# Shaping a nanobody against BamC

An arginine stands on one helix of our target, offering a greasy stalk tipped with positive charge. The target is the outer membrane protein assembly factor BamC from Kangiella koreensis, and the binder is a nanobody. Nothing here has been assayed: structures and binding effects alike are predictions.

Target sequence: CSWFSAKDGTEDIDDRYMKSQQDLELQVPPNVKQIEVQDRYRVPEGVIITNRNAKGKALSLDPPQLLLVGGDGVREDSEQSHPTVWVRHQDTPFMNYVSRFMMQKNIPVISSTEKQISSDWISDEDEDIFSQYIGSYNLDGQRHKVTLEIIGQNANEVAVQARNTQSQRLVDDKWVTMNTSKTVASQFLNAFLGFYDTERTKEARERILEEGTINVSLGTNSQGQIALIAERDLIAIWEHLPSVLEDLNLSVSDRDQSAGIYYFNVKEPETGFWAWLWGNDETNAKVDMEPGDYQIHLAATTYGVSMTFKDEEGNLLDSNLVTKIYPEFAASFKSRGK

Starting nanobody: QVQLVESGGGLVQAGGSLRLSCAASGFTFSSYAMAWFRRAPGKEREFVAAISWSGRTTFYTDSVKGRFTISRDHAKNTVSLQMNSLRPEDTAVYYCAADSTGYYFDRPSEYDYWGQGTRVTVSA

The predicted pose of the binder on its target:
């Protein structure tokens, strides 16, 4: 849903920005596949983790091209008489995504079965919903009924077809029948695929964050320096670390993902009568560290991820200190990997 | 303060009809999706029907399709569930719920506000 969730929970900034209906482009580069293959830290498997994280550009209102959401588990079926794609899918019943799309976008539904959902009239009278799905040019003074249907499936793919079943245009305050359109069907299918991709990306991210117990042990990094060793991939540790720091009442002050560094702050303890009175001593750091600014350097290793602690100046923390704080970090990581 | 108050429950014979109503106050009713859930004795709360904020989009659980109709009235701030052709298995406490997003309309955990419920008993 939101690629800004890592920025303190102010998610959907792109969605708020898009509500202003500013000039947005629907541009899917012809080389989308080229861009995504350069991520060395991502294993090319069924779990889709992208550096774009559900970006909102799929809802651009520029004249639609019949560009399908590319690359990741979607392939066009050009042998069908109506726009059809095969999408990778497992676990959740596929029609749940169609139902959620219709409900979330306030699309009127006239019928719904296990394999098919048909809309009632979709027109330009509701610009917030209408213009996002079919493009304003095709719906200015027009209304359409569309159907999404599962027309086939195999072990790990579902074929989804869109049909424009009825179309009318407004002439002198009366709705007059017009020919149906593969373009309207394709635009609707693309809107659904954008929604589906967003939902799958969110589910994949949640699965990464929830997958397995995160065991952390005390050890050394590749340079022989004392470090915490996590038995998970780099992406998982990177995504969990802010929550771990928050559990320990430590504040993330900055981060550099390309360098693999988190910066955090240990605040001065609040003590005495006033802290007792307002309960502020419960927000004190849960690790025995001197107040100040620190760094955690993450590096992928053959055995997982090393986390090396350094002070503000980049000097390695004393091994006694790292050993002392390790139990709290390990406990917090373990609770996150259920 | 938000309130959802259900009414219209009662005892009815199989094949009969009943209309449930839910009066909403304390929030901008016209911006919320509304739903009915039910809890049969010894079971978990289950989805029955949902209606979008505008009323244009409705969904029903399979066991009630064609028999139940959800509707809303923005002037009265009410959501209703017309239940026809009632069966003994429809016996449950029915709950009205409201959610500002409507995103996962069939999941109880996604709903912000809940009523206290109204009991419906359908005798054989």
């Amino acid at each position: 849903c939101s690629w800004f969730s890592a920025k303190d929970g102010t998610e959907d900034i792109d969605d708020r920005y898009m509500k202003s209906q500013q000039d947005l482009e629907l541009q899917v580069p012809p080389n989308v596949k080229q861009i995504e293959v350069q991520d060395r830290y991502r294993v090319p498997e069924g779990v889709i983790i992208t550096n774009r994280n559900a970006k909102g550009k799929a809802l651009s209102l520029d004249p639609p091209q019949l560009l399908l959401v590319g690359g990741d588990g979607v392939r066009e079926d050009s042998e069908q008489s109506h726009p059809t794609v095969w999408v990778r899918h497992q676990d959740t019943p596929f029609m749940n995504y169609v139902s959620r799309f219709m409900m979330q976008k306030n699309i009127p539904v006239i019928s719904s079965t296990e394999k098919q959902i048909s809309s009632d009239w979709i027109s330009d009278e509701d610009e917030d919903i209408f213009s996002q799905y079919i493009g304003s040019y095709n719906l200015d003074g027009q209304r359409h009924k569309v159907t999404l249907e599962i027309i086939g499936q195999n072990a790990n793919e579902v074929a989804v077809q869109a049909r424009n079943t009825q179309s009318q245009r407004l002439v002198d305050d009366k709705w007059v029948t017009m020919n149906t359109s593969k373009t309207v069907a394709s635009q609707f299918l693309n809107a659904f695929l954008g929604f589906y991709d967003t939902e799958r990306t969110k589910e994949a991210r949640e699965r990464i964050l929830e997958e397995g117990t995160i065991n952390v042990s005390l050890g050394t990094n590749s340079q022989g320096q004392i470090a915490l060793i996590a038995e998970r991939d780099l992406i998982a540790i990177w995504e969990h670390l802010p929550s771990v720091l928050e559990d320990l009442n430590l504040s993330v002050s900055d981060r550099d993902q390309s360098a693999g560094i988190y910066y955090f702050n240990v605040k001065e303890p609040e003590t005495g009568f006033w802290a007792w009175l307002w309960g502020n001593d419960e927000t004190n750091a849960k690790v025995d560290m001197e107040p100040g600014d620190y760094q955690i350097h993450l590096a992928a290793t053959t055995y997982g991820v090393s986390m090396t602690f350094k002070d503000e100046e980049g000097n390695l923390l004393d091994s006694n200190l790292v050993t002392k704080i390790y139990p709290e970090f390990a406990a917090s990581f373990k609770s996150r990997g259920k | 303060q938000v309130q959802l108050v259900e009414s219209g429950g009662g005892l009815v014979q199989a094949g009969g009809s009943l209309r449930l109503s839910c009066a909403a106050s304390g929030f901008t009713f016209s911006s919320y999706a509304m739903a009915w859930f039910r809890r049969a004795p010894g079971k978990e709360r289950e989805f029955v029907a949902a209606i979008s904020w505008s009323g244009r989009t409705t969904f029903y659980t399979d066991s009630v399709k064609g028999r139940f109709t959800i509707s809303r009235d923005h002037a009265k701030n009410t959501v209703s569930l017309q239940m026809n052709s009632l069966r003994p298995e429809d016996t449950a406490v029915y709950y009205c719920a409201a959610d500002s997003t409507g995103y996962y309309f069939d999941r109880p955990s996604e709903y912000d506000y809940w009523g206290q419920g109204t009991r419906v008993t359908v005798s054989a």

That arginine is BamC Arg100. Numbering runs sequentially along each chain, not by an antibody scheme. Each step modifies, and is judged against, the parent sequence, meaning the best design so far.

## The binding loops: CDR1, CDR2 and CDR3

The starting nanobody cannot be placed reliably on BamC, so its contacts are unknown. Is the interaction likely to be reinforced by changing its CDR2 residue Phe59 to Tyr?

Result: No, it is probably undermined, by prediction. Placement stays uncertain, leaving the added hydroxyl's effect unexplained.

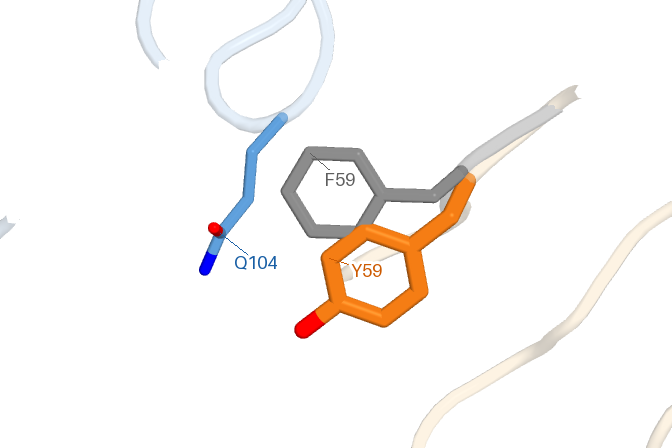
Phe59 to Tyr near BamC Gln104, with the old side chain gray, the new one orange and target residues blue. Each close-up shows one of several predicted models, with close polar atoms joined by dashes; the text follows the consensus of the predictions, so the two can differ.

Any binding penalty from Trp53 to Tyr in CDR2, with Phe105 to Trp and Asp106 to Ser in CDR3?

Result: Yes, a predicted penalty, though not a certain one. No dependable contacts tell us which substitution matters.

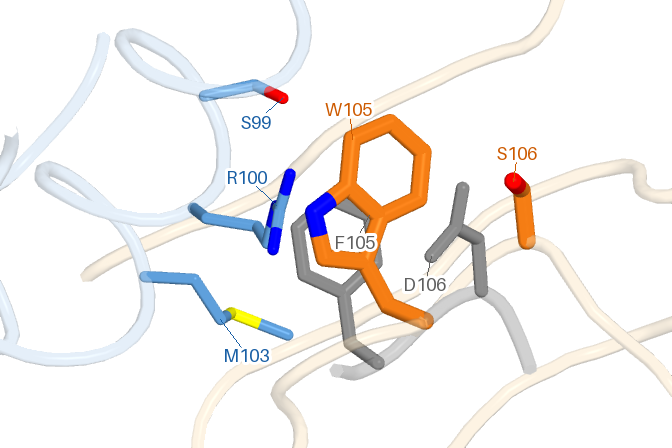
Phe105 to Trp and Asp106 to Ser, near BamC Ser99, Arg100 and Met103.

Plainly, does it help or harm to combine Ala33 to Ile in CDR1 with Arg107 to Tyr and Glu110 to Arg in CDR3?

Result: Neither, really; predicted binding is similar, so the parent sequence stays. Ile33 grazes BamC Met103, Tyr107 brushes BamC Arg100, and Arg110 finds no lasting partner.

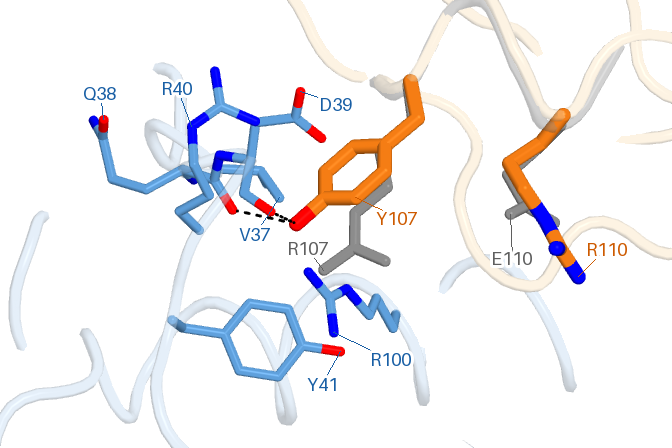
Arg107 to Tyr and Glu110 to Arg, with BamC Val37 through Tyr41 and Arg100.

Consider Arg56 to Ile in CDR2 with Phe105 to Ser in CDR3. Worth it?

Result: Probably not; binding is tentatively predicted to fall. A charge and an aromatic ring disappear together, but without a reliable placement we cannot say why that matters.

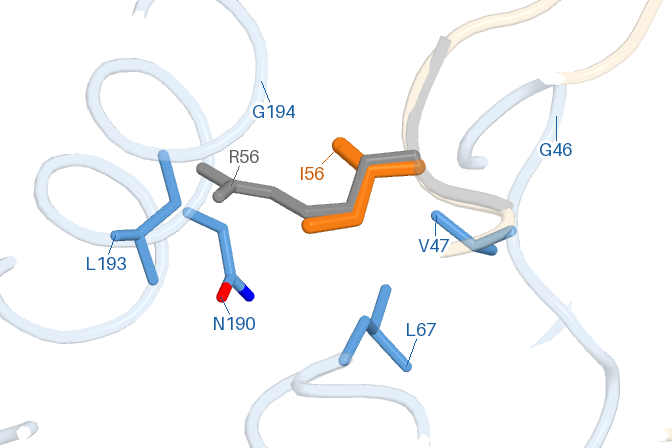
Arg56 to Ile, with BamC Val47, Leu67, Asn190 and Leu193.

Is the interaction likely to be reinforced by Ser31 to Arg with Ala33 to Ile, both in CDR1?

Result: Yes, it is predicted to be reinforced, and this becomes the parent sequence. Arg31 makes no lasting contact, and Ile33 only grazes BamC Met103. The contacts explain little; perhaps the pair influences loop shape.

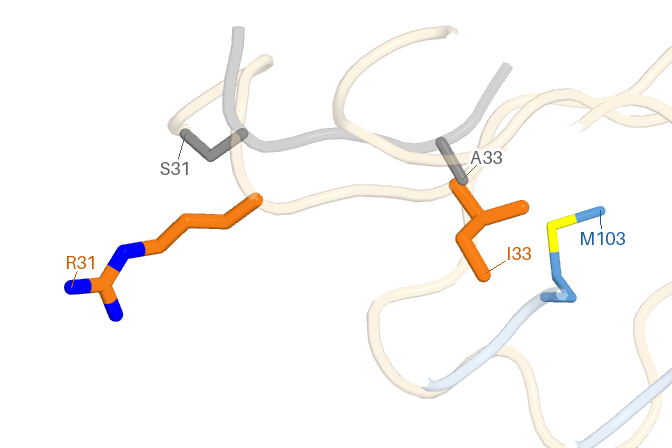
Ser31 to Arg and Ala33 to Ile, with BamC Met103.

## CDR3 and the charged helices

Now we have contacts to consider. While Arg31 is unengaged, the binder's Tyr103 rests against BamC Gln104, Glu199 and Lys202. Its Arg107 sits near the likewise positive BamC Arg100, and its Glu110 has a backbone hydrogen bond with BamC Lys7. Any penalty from Arg31 to Ser, Tyr103 to Trp, Arg107 to Thr and Glu110 to Arg together?

Result: None; the prediction is a bonus, and all four carry forward. Ser31 is unengaged, Trp103 leans on BamC Gln104, Thr107 brushes BamC Arg100, and Arg110 forms a salt bridge with BamC Glu206. Relieving repulsion while pairing opposite charges plausibly helps, although no substitution is isolated.

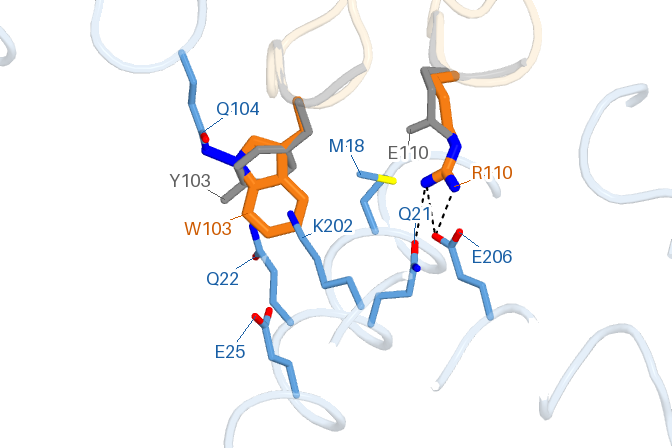
Tyr103 to Trp and Glu110 to Arg, with BamC residues including Gln104, Lys202 and Glu206.

## The CDR2 and CDR1 flanks

The binder's Arg56 lies against BamC Pro108 and forms a salt bridge with Asp126. Does Arg56 to Ile help or harm?

Result: Neither, by prediction, so Arg56 stays. The nanobody shifts: Ile56 meets BamC Trp3, Phe4 and Pro108, while Ser31 touches and hydrogen-bonds to BamC Gln21. These contacts may offset the lost salt bridge.

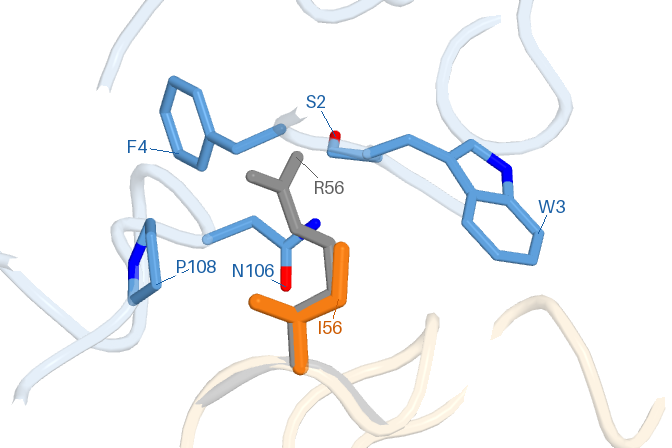
Arg56 to Ile, with BamC Trp3, Phe4, Asn106 and Pro108.

In the parent sequence, Ser31 has no consistent partner. Is Ser31 to Asp worth it?

Result: Not for binding; no change is expected, and it is dropped. Asp31 is equally unengaged. Elsewhere, binder Thr57 and Thr101 gain contact with BamC Asn106 and Leu26 respectively, while binder Phe59 leaves BamC Ile117, perhaps an even trade.

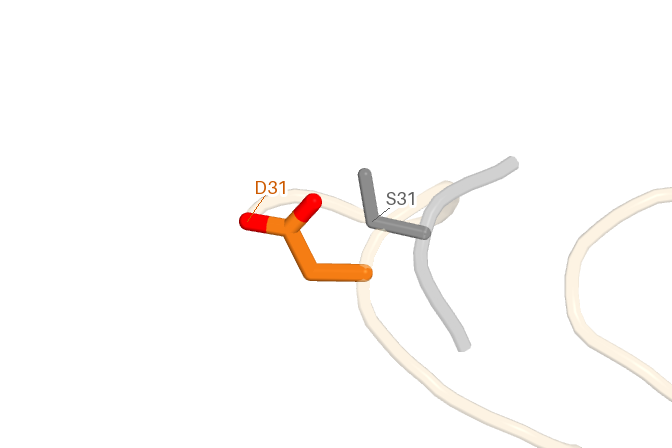
Ser31 to Asp, with no target residue close enough to draw.

## CDR3 around BamC Gln104

The binder's Trp103 leans on BamC Gln104. Is the interaction likely to be reinforced by Trp103 to Tyr, together with Ser31 to Asp?

Result: No, it is predicted to be left as is, and neither is kept. The nanobody moves, but Tyr103 still meets Gln104, suggesting that either ring serves.

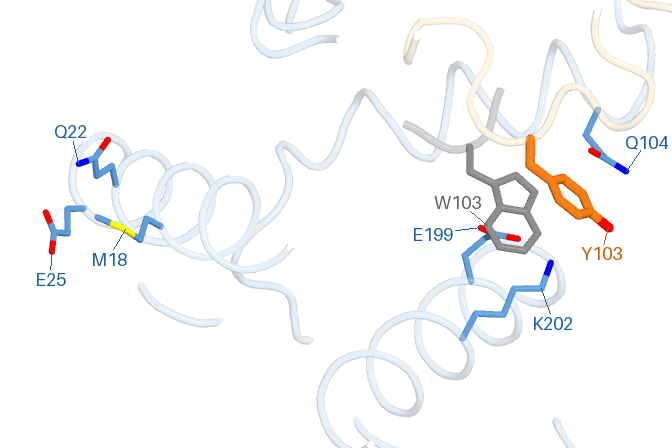
Trp103 to Tyr, with BamC residues including Gln104, Glu199 and Lys202.

The binder's Thr101 only skims that same glutamine. Any penalty from Thr101 to Ile with Trp103 to Tyr?

Result: Yes, probably a penalty in modelled binding. Ile101 still skims Gln104 as the nanobody shifts. Tyr103 lies against BamC Gln104, Phe195, Glu199 and Lys202, hydrogen-bonding to the lysine. Since Tyr103 looks neutral in the previous step, suspicion falls on Ile101, though its contacts offer no explanation.

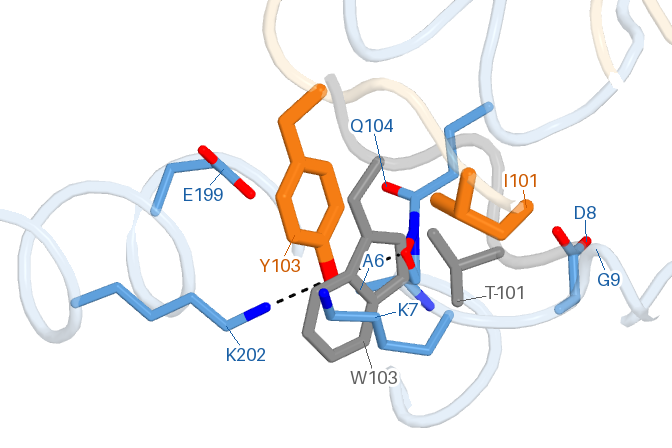
Thr101 to Ile and Trp103 to Tyr, with BamC Ala6 through Gly9, Gln104, Glu199 and Lys202.

With Thr101 and Trp103 still beside BamC Gln104, the binder's Asp106 forms a salt bridge with BamC Arg100. Consider Thr101 to Tyr, Trp103 to Tyr and Asp106 to Glu. Worth it?

Result: Yes, a gain in binding is predicted, and this becomes the parent sequence. In a shifted arrangement, Tyr101 makes a backbone hydrogen bond with Gln104, and Glu106 keeps the bridge to Arg100. Tyr103 nestles against BamC Arg100, Gln104, Phe195 and Glu199 and hydrogen-bonds to Glu203. Binder Tyr104 also settles against Glu203, moving its hydrogen bond there from Glu199. Glutamate's longer reach may let the loop reseat, but credit belongs to the trio.

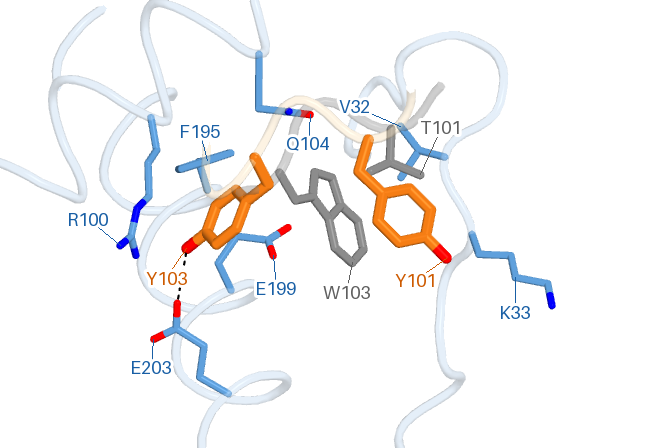
Thr101 to Tyr and Trp103 to Tyr, with BamC Arg100, Gln104, Phe195, Glu199 and Glu203.

## The CDR3 rings beside BamC Arg100

The binder's Tyr103, Tyr104 and Phe105 all touch BamC Arg100. Both tyrosines bond to BamC Glu203, and the phenylalanine also meets BamC Ser99 and Met103. Do Tyr103 to Gly, Tyr104 to Asp and Phe105 to Glu together help or harm?

Result: They harm predicted binding severely, and the nanobody can no longer be placed reliably. Losing the rings probably removes close packing, while the new acids may repel BamC Glu199 and Glu203. We cannot apportion the blame.

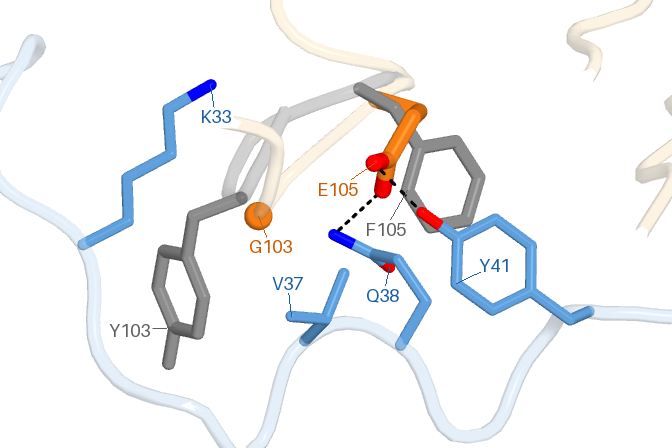
Tyr103 to Gly and Phe105 to Glu, with BamC Lys33, Val37, Gln38 and Tyr41.

## CDR2 and CDR1 side chains

Thr58 in CDR2 lightly touches BamC Val109. Is the interaction likely to be reinforced by Thr58 to Ile?

Result: No, computed binding is about the same, so Thr58 stays. Ile58 touches Val109 just as lightly, probably burying little extra surface. Binder Arg56 gains packing with BamC Asp126 and a salt bridge with Glu127, and binder Thr57 meets BamC Asn106, without evident benefit.

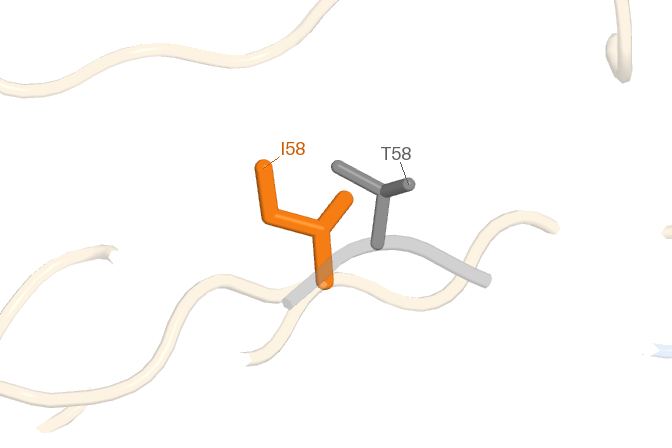
Thr58 to Ile, with no target residue near enough to show.

Neither Ser30 nor Ser31 in CDR1 holds on to the target. Any penalty from Ser30 to Arg with Ser31 to Asp?

Result: Yes, a slight one is predicted. Both positions remain unengaged, but the nanobody shifts. Its Arg56 and Tyr104 lose packing with BamC Asn106 and Glu203 respectively, and its Arg110 loses the bridge to BamC Glu206, so the cost may be indirect.

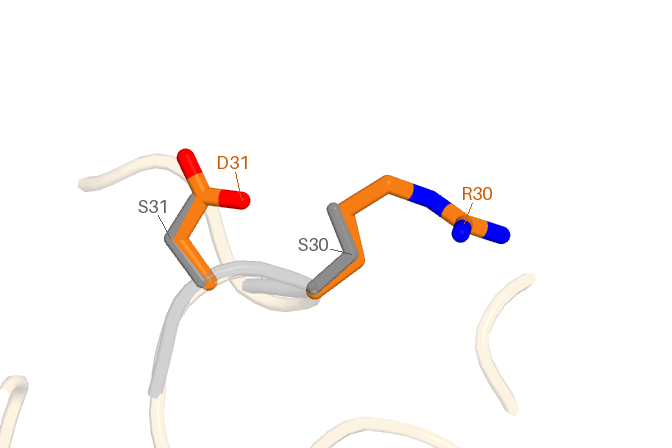
Ser30 to Arg and Ser31 to Asp, with no target residue in drawing range.

## The whole interface

The best design carries Ala33 to Ile, Thr101 to Tyr, Asp106 to Glu, Arg107 to Thr and Glu110 to Arg. It is predicted to bind far better than the start, with moderate confidence in its interface.

Final nanobody: QVQLVESGGGLVQAGGSLRLSCAASGFTFSSYIMAWFRRAPGKEREFVAAISWSGRTTFYTDSVKGRFTISRDHAKNTVSLQMNSLRPEDTAVYYCAADSYGYYFETPSRYDYWGQGTRVTVSA

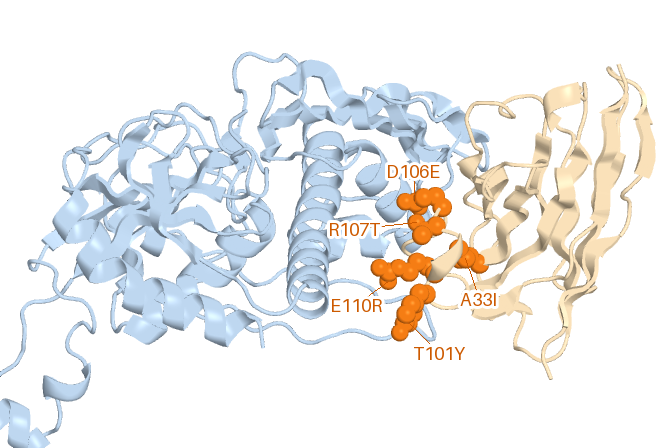
The final complex, with BamC pale blue, the nanobody pale orange and side chains that differ from the start as orange spheres.

So what does BamC want? The predictions favor aromatic rings at binder positions 103 to 105, gathered around BamC Arg100, with tyrosine hydroxyls reaching its Glu203. Binder Tyr101 and Gly102 add backbone hydrogen bonds with BamC Gln104. The favored combinations also match charges: an acid at binder 106 and a neutral residue at 107 near BamC Arg100, and arginine at 110 facing BamC Glu206.

CDR2 supplies the other modelled patch. Its Phe59 and Thr57 cover BamC Met102 and Met103, its Ser52 and Ser54 hydrogen-bond to BamC Asn106, and its Arg56 pairs with BamC Asp126, though isoleucine can serve at 56.

The predictions argue most strongly against trading the CDR3 rings for glycine and acids. More tentatively, they discourage tyrosine at binder 59, isoleucine at 101, and arginine at 30 combined with aspartate at 31.